A nanobody against an Acaryochloris TfoX N-terminal domain protein

The starting design was a nanobody seated on a largely helical, acidic face of its target, the TfoX N-terminal domain protein from Acaryochloris. Nothing was measured experimentally; the structures and binding effects are all computational predictions.

Target sequence: MPTSSTFVSSVLERLNHLAPVSARPMFGGHGLYVEGVMFALIADERIYLKADGENQPFFVEAGSRPFIYDRKEKPMVMSYYLLPIDIYENLDELKVWLDSAVEAALRNQAKKKPKSKLAK

Starting nanobody: QLQLVESGGGLVQAGGSLRLSCTASGRILRNGWFRQGPGKEREFVALIMWSGGSTYYADSVKGRFTISRDNAKNTLYLQMNSLKSEDTAVYYCAANERRRRTLLIYDYWGKGTRVTVSS

Structure prediction before any mutation:
Amino acid sequence: MPTSSTFVSSVLERLNHLAPVSARPMFGGHGLYVEGVMFALIADERIYLKADGENQPFFVEAGSRPFIYDRKEKPMVMSYYLLPIDIYENLDELKVWLDSAVEAALRNQAKKKPKSKLAK
Amino acid sequence: QLQLVESGGGLVQAGGSLRLSCTASGRILRNGWFRQGPGKEREFVALIMWSGGSTYYADSVKGRFTISRDNAKNTLYLQMNSLKSEDTAVYYCAANERRRRTLLIYDYWGKGTRVTVSS
């Protein structure tokens, strides 16, 4: 459907006012990246932002919900939360949410960073 | 009606520190600090969620300012270190007592406390 491609392009245009965001296709949707780190995903024309213990309260208090990846018989609750629909119209708000998601993604990447090769 | 009372403003030399306080009269879900410098529009400084303690800082103050809270005293703090002349402003405490999806829109505001940073 060309609608999802148009949606992704509009999201990128808006987010690029705030940070150098790129998109990559994934399982029926798109991953959103800054400097090679995935901080958000798009599914069903909704945006979900990376969350961890530090920024999750923002989403919970806003009444947001986690993204659930329904795979086979075992749905997986992902650490991505729905971006409130009314944020798009205010770049100052969007910056707060974007920054918090990028920081959460960077903290998560730091936990998963491959060990340097200690032996030759 | 939720009421907010700021204190702790004053005159300080550049490089110095001040600690602002804001006491609330009732329950709050989120607090923030804003400021308005001479001839400028009001701008966001920092916020903290009352539950969970999540914080966010404006780029201009990140690393220099720390927002914190004392839930038992219903008091919000802003520790301001390494102050610059650009930090000269009236600082306002802001709060919400109900859920909102936006983080920068607040229903209740204090009257402000003045901070002057001399060079």

Numbering is sequential along each chain and follows no antibody scheme. Nanobody L47, M49, S54 and L103 gathered around target F58, with L103 also reaching target W97, while nanobody Y56 and L104 lay against target V96. The backbone of L103 and L104 hydrogen-bonded to target E93. Around this core, nanobody D59, K62 and R101 formed salt bridges with target K95, E103 and D86, respectively. This design was the first baseline, meaning the best design so far, on which each variant was built. All substitutions were in the nanobody.

The R30P and L103P variant seemed, in the prediction, to bind far less strongly than the baseline. No reliable pose emerged. R30 had made no lasting contact, but L103 had rested on target F58 and W97 and bonded to E93 through its backbone. Proline lacks both leucine's reach and an amide hydrogen, a plausible cause, although R30P may have contributed.

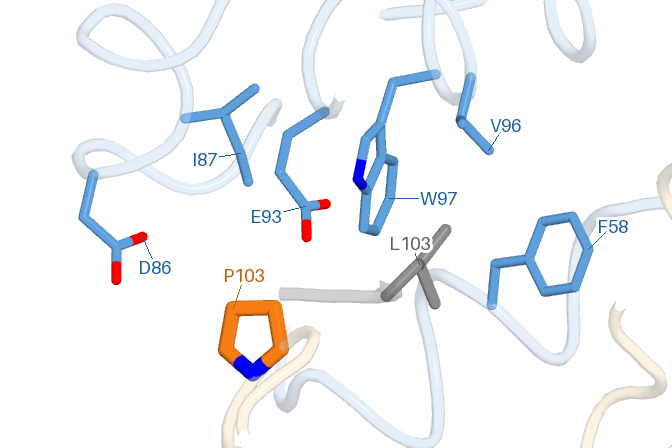
L103P laid onto the earlier pose near target F58, E93 and W97, with the old side chain gray, the new one orange and target residues blue. Only one of the repeated predictions is pictured each time, with dashes for its possible hydrogen bonds; the text follows the consensus of the predictions, so the two can differ.

L47N with Y56S was modelled next and appeared to impair binding severely. L47 had covered target F58, and Y56 had lain against target V96 and hydrogen-bonded to D99. The variant could not be placed with confidence, perhaps because small polar side chains left that hydrophobic surface poorly covered.

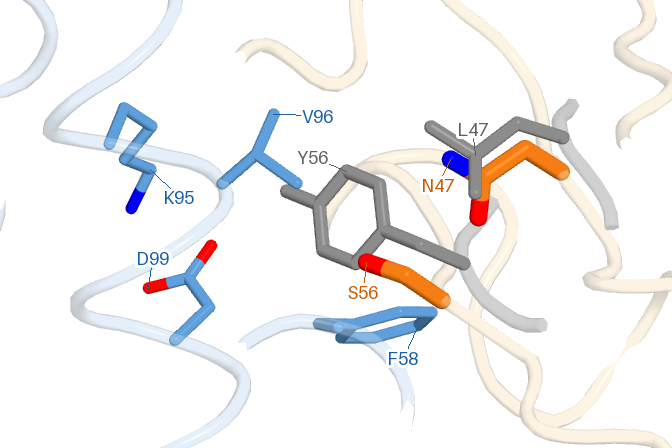
Y56S and L47N with target F58, K95, V96 and D99.

When R101T with T102S was set against the baseline, predicted binding was about the same. T101 gave up the salt bridge to target D86 but kept contact with P84 and reached I87. S102 traded packing against target I87 and E93 for a hydrogen bond to E93. Gains may have offset losses, and the baseline stayed.

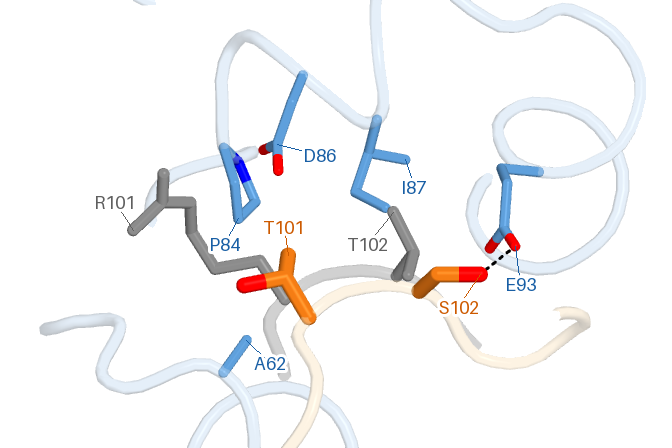
R101T and T102S with target P84, D86, I87 and E93.

R30K with N31M, versus the baseline, was predicted to be stronger. Neither original residue had held a steady contact; afterwards K30 only grazed target E61, and M31 still had no partner. Nanobody R100, however, gained a backbone hydrogen bond to E61, suggesting an indirect effect on how the loops sat. Both substitutions entered the baseline.

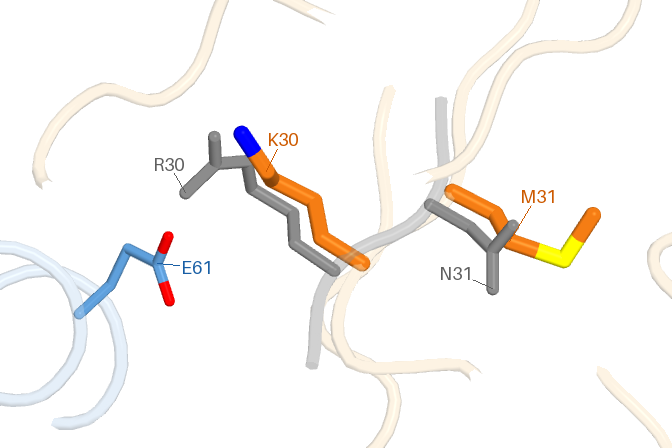
R30K and N31M with target E61.

The L47V and R99Y variant seemed to bind much more weakly than this baseline when modelled. L47 had touched target F58, while R99 had lain along target V60 and E61 and hydrogen-bonded to the V60 backbone. Valine may have been too short or tyrosine too bulky, but with no dependable pose the cause stayed open.

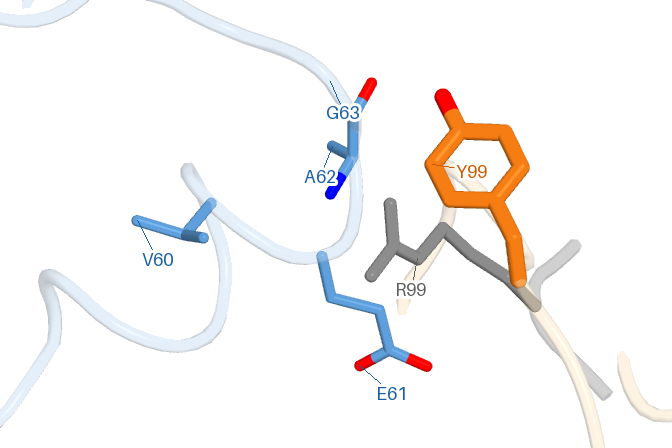
R99Y with target V60, E61, A62 and G63.

Modelled together, Y56W and L104R appeared to weaken binding greatly, and no convincing complex formed. Y56 had contacted target F58, V96 and D99, and L104 had contacted target D92, E93 and V96. Tryptophan lacks tyrosine's hydroxyl, the likely partner for D99, and arginine would bring a charge up to V96, which the nearby acids may not have offset.

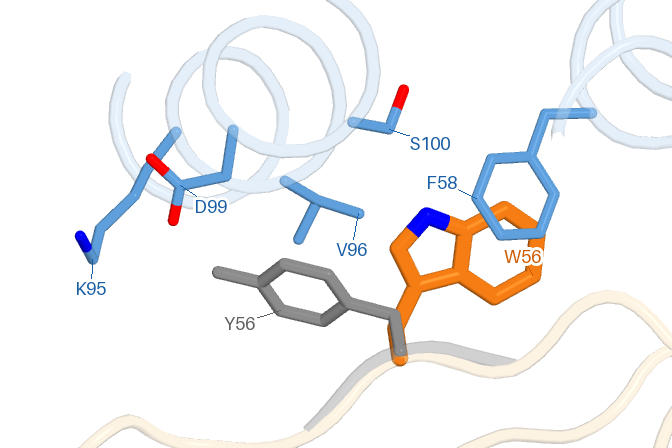
Y56W laid onto the earlier pose near target F58, V96 and D99.

Compared with the baseline, K30P with M49L was far inferior in predicted binding and had no settled pose. K30 had merely brushed target E61, whereas M49 had fitted against target P57, F58 and E61. Leucine might have fitted differently, but proline at 30 had now appeared in both this loss and an earlier one, and may have distorted its loop.

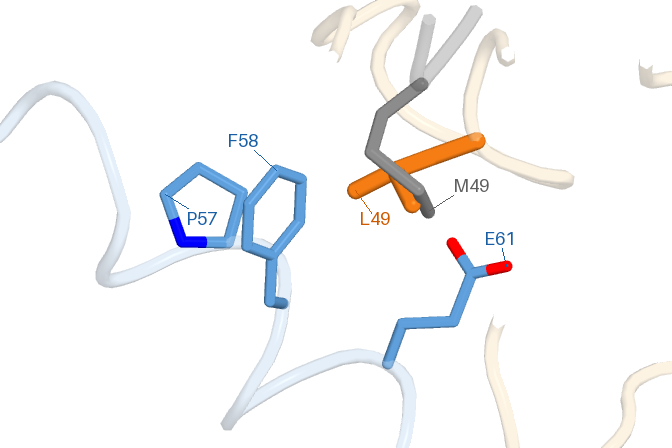
M49L with target P57, F58 and E61.

L29Y with M49N, against the baseline, was computed to be weaker. Y29 gained packing against target E61, and N49 hydrogen-bonded to E61 and kept F58 but lost P57. Nanobody R101 picked up target P84, yet the hydrogen bonds from nanobody R99 to target V60 and from R100 to target E61 disappeared. The new contacts apparently did not repay those losses.

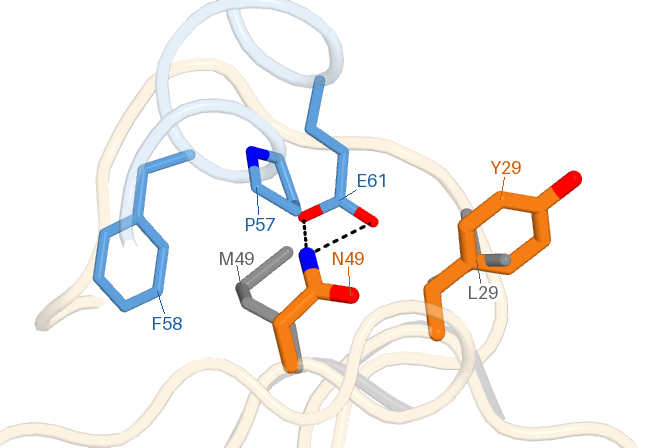
M49N and L29Y with target P57, F58 and E61.

The T55I and R101Y variant seemed, by prediction, to bind far less strongly than the baseline. T55 had only skimmed target F58, while R101 in this baseline had rested on target A62 and hydrogen-bonded to its backbone. A rigid ring may have fitted poorly where arginine and threonine had been tolerated, though the pose was too uncertain to tell.

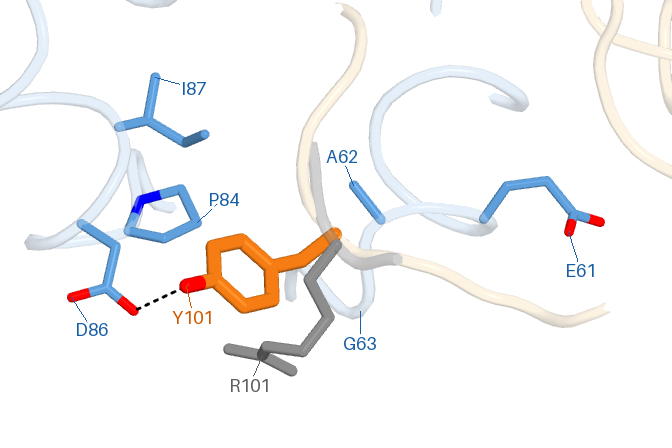
R101Y with target A62, P84, D86 and I87.

The next model carried M49Y and L103I, which appeared to impair binding. Locally both looked reasonable: Y49 kept methionine's partners and added a hydrogen bond to target E61, and I103 kept leucine's and added target V96. Elsewhere, nanobody S54 lost its hold on target E54 and F58, Y56 gained target S100 but lost its hydrogen bond to D99, and nanobody D59 approached the like-charged target E103. Accommodating the new shapes may have shifted the rest of the interface.

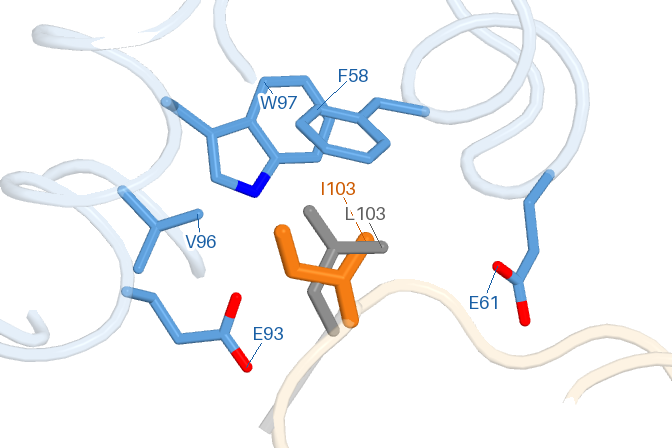
L103I with target F58, E93, V96 and W97.

Set beside the baseline, S51D with R99P was essentially indistinguishable in predicted binding. Position 51 grazed target P57 either way. P99 lost the packing and hydrogen bond at target V60 and hardly reached E61, so those arginine contacts seemed dispensable here. Neither substitution was carried forward.

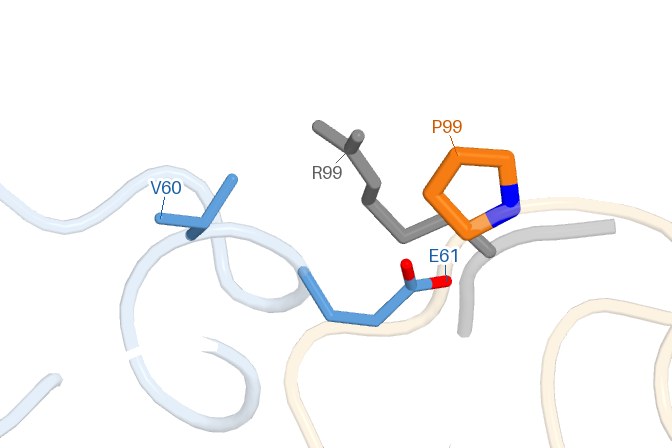
R99P with target V60 and E61.

L103Y with I105P, versus the baseline, was predicted to be far weaker, with no trustworthy pose. Tyrosine may have been too large for leucine's place against target F58 and W97. I105 had scarcely touched target E93, but a proline there could have disturbed the adjoining backbone that bonded to that glutamate.

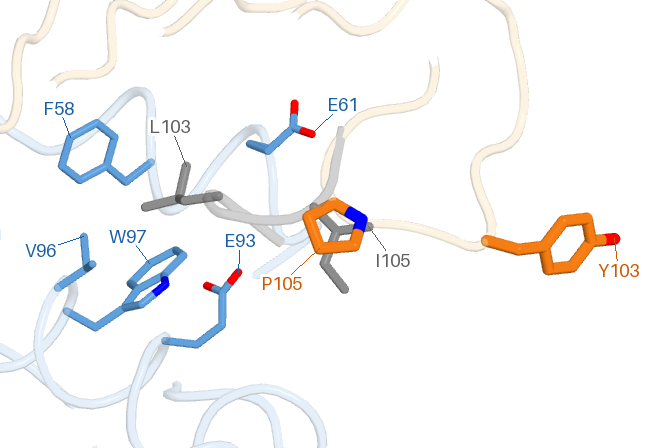
L103Y and I105P laid onto the earlier pose near target F58, E93 and W97.

The M49Y and R99Y variant seemed to bind much less strongly than the baseline in the model, and its position on the target was unresolved. M49 and R99 had both lain against target E61, so two rings may have crowded that area. Y49 had retained a pose alongside I103, whereas neither variant with Y99 did, which cast some suspicion on Y99.

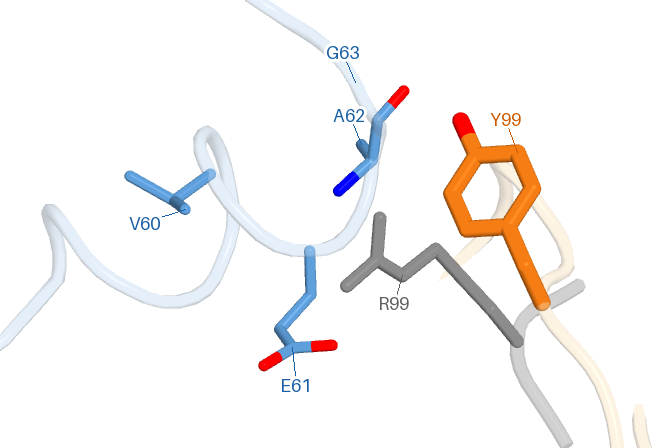
R99Y with target residues V60 through G63.

When R99L and L103R were modelled, they appeared to damage binding badly, leaving no credible pose. R99's contacts with target V60 and E61 had been largely given up before without evident cost. The likelier problem was therefore a charged arginine in leucine's hydrophobic site against target F58 and W97, although the substitutions were not separated.

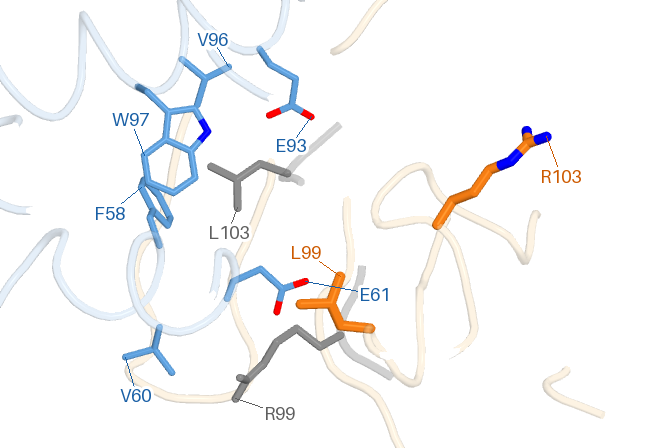
L103R and R99L with target F58, V60, E61 and W97.

Against the baseline, the predicted binding of L29S with M49I was superior. S29 hydrogen-bonded to target E61, where leucine had made no steady contact, and I49 preserved the packing against target P57, F58 and E61. Nanobody K30 also settled against E61, while R99 lost its bond to the target V60 backbone. The pair may have worked by adding a polar contact while keeping the hydrophobic ones, and it joined the baseline.

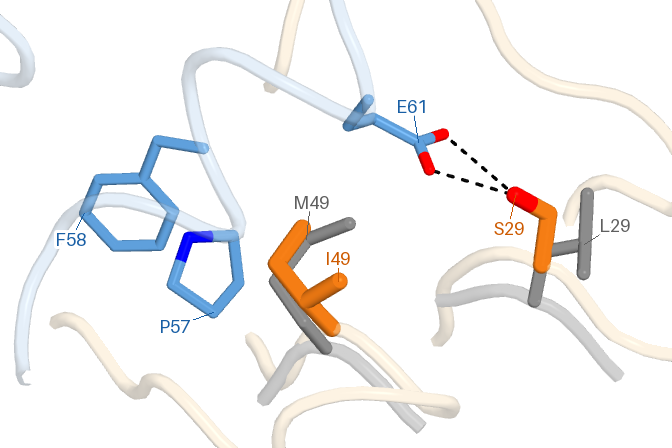
M49I and L29S with target P57, F58 and E61.

L47H with T102P, relative to that baseline, was computed to be far weaker and could not be reliably placed. L47 had contacted target F58, and T102 target E93. Histidine would put a polar ring beside F58, and proline could have strained the loop just ahead of nanobody L103; either might account for the loss.

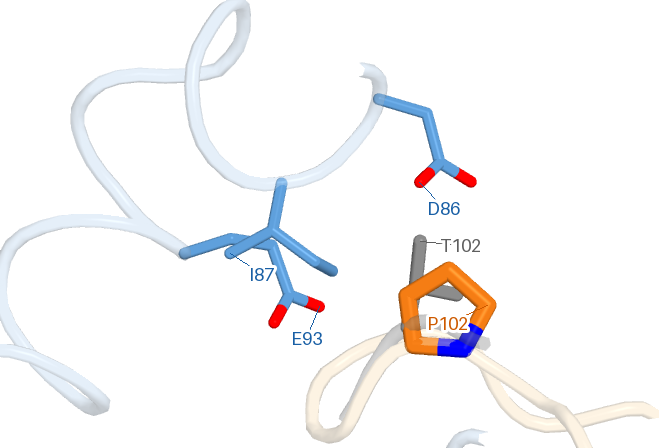
T102P with target D86, I87 and E93.

The G52V and R100K variant seemed, as modelled, to bind less strongly than the baseline. V52 rested on target P57, which glycine had hardly reached. K100, however, lost the backbone hydrogen bond to target E61 and only brushed E61 and A62. The added packing apparently did not compensate for the altered seating of that loop.

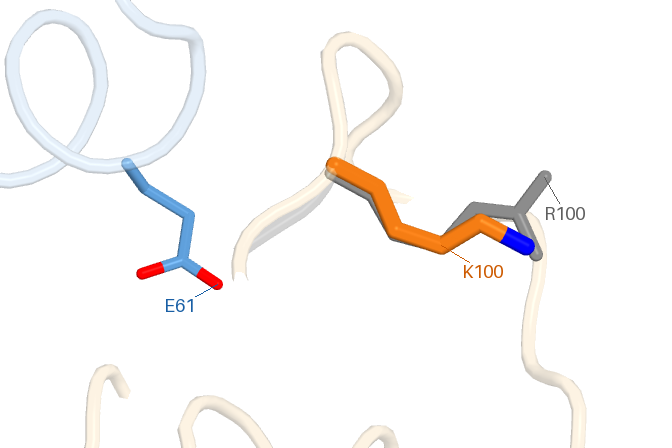
R100K with target E61.

I105N and Y106F were modelled together and appeared to enhance binding. I105 had just grazed target E93, Y106 had had no steady partner, and neither replacement held a contact, so local interactions did not explain the gain. Nanobody R101 exchanged its salt bridge with target D86 for one with E89, and L103 reached target E61, while K30's packing and R100's backbone bond to E61 were lost. The loop may have resettled. Both substitutions were kept.

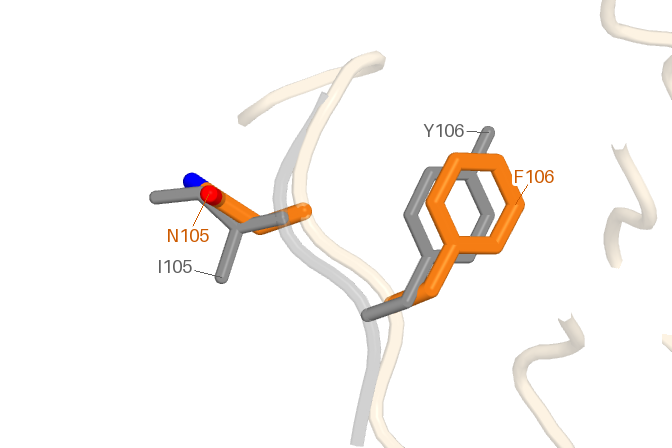
I105N and Y106F, with no target residue near enough to be drawn.

That variant was the best overall. It carried L29S, R30K, N31M, M49I, I105N and Y106F, had a confidently modelled interface, and was predicted to bind far better than the starting design.

Final nanobody: QLQLVESGGGLVQAGGSLRLSCTASGRISKMGWFRQGPGKEREFVALIIWSGGSTYYADSVKGRFTISRDNAKNTLYLQMNSLKSEDTAVYYCAANERRRRTLLNFDYWGKGTRVTVSS

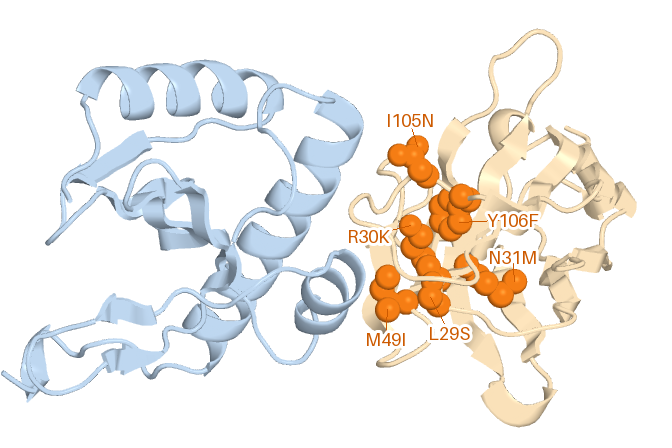
The final complex, with the target pale blue, the nanobody pale orange and side chains that differ from the start as orange spheres.

The predictions favored hydrophobic cover over target P57, F58, V96 and W97. On the nanobody this meant leucine at 103 and 104, with their backbone free to bond to target E93, isoleucine or methionine at 49, and tyrosine at 56 to pack against target V96 and hydrogen-bond to D99. Leucine at 47 also seemed worth keeping: it was not among the final contacts, but every variant replacing it fared far worse. Around that core, the favored design met the target's acidic residues with polar or basic side chains: nanobody S29 with target E61, S54 with the backbone of target E54, K62 with target E103, and R101 with target E89.

The predictions disfavored variants with proline at nanobody positions 30, 102, 103 or 105, tyrosine at 49, 99 or 101, or any tested replacement at 56, 103 or 104, although proline at 99 was tolerated. Because substitutions always came in pairs, these preferences remain inferences. Extra local contacts were no guarantee of improvement, and the predicted gains came from keeping the core hydrophobic while adjusting residues at or just beyond its edge.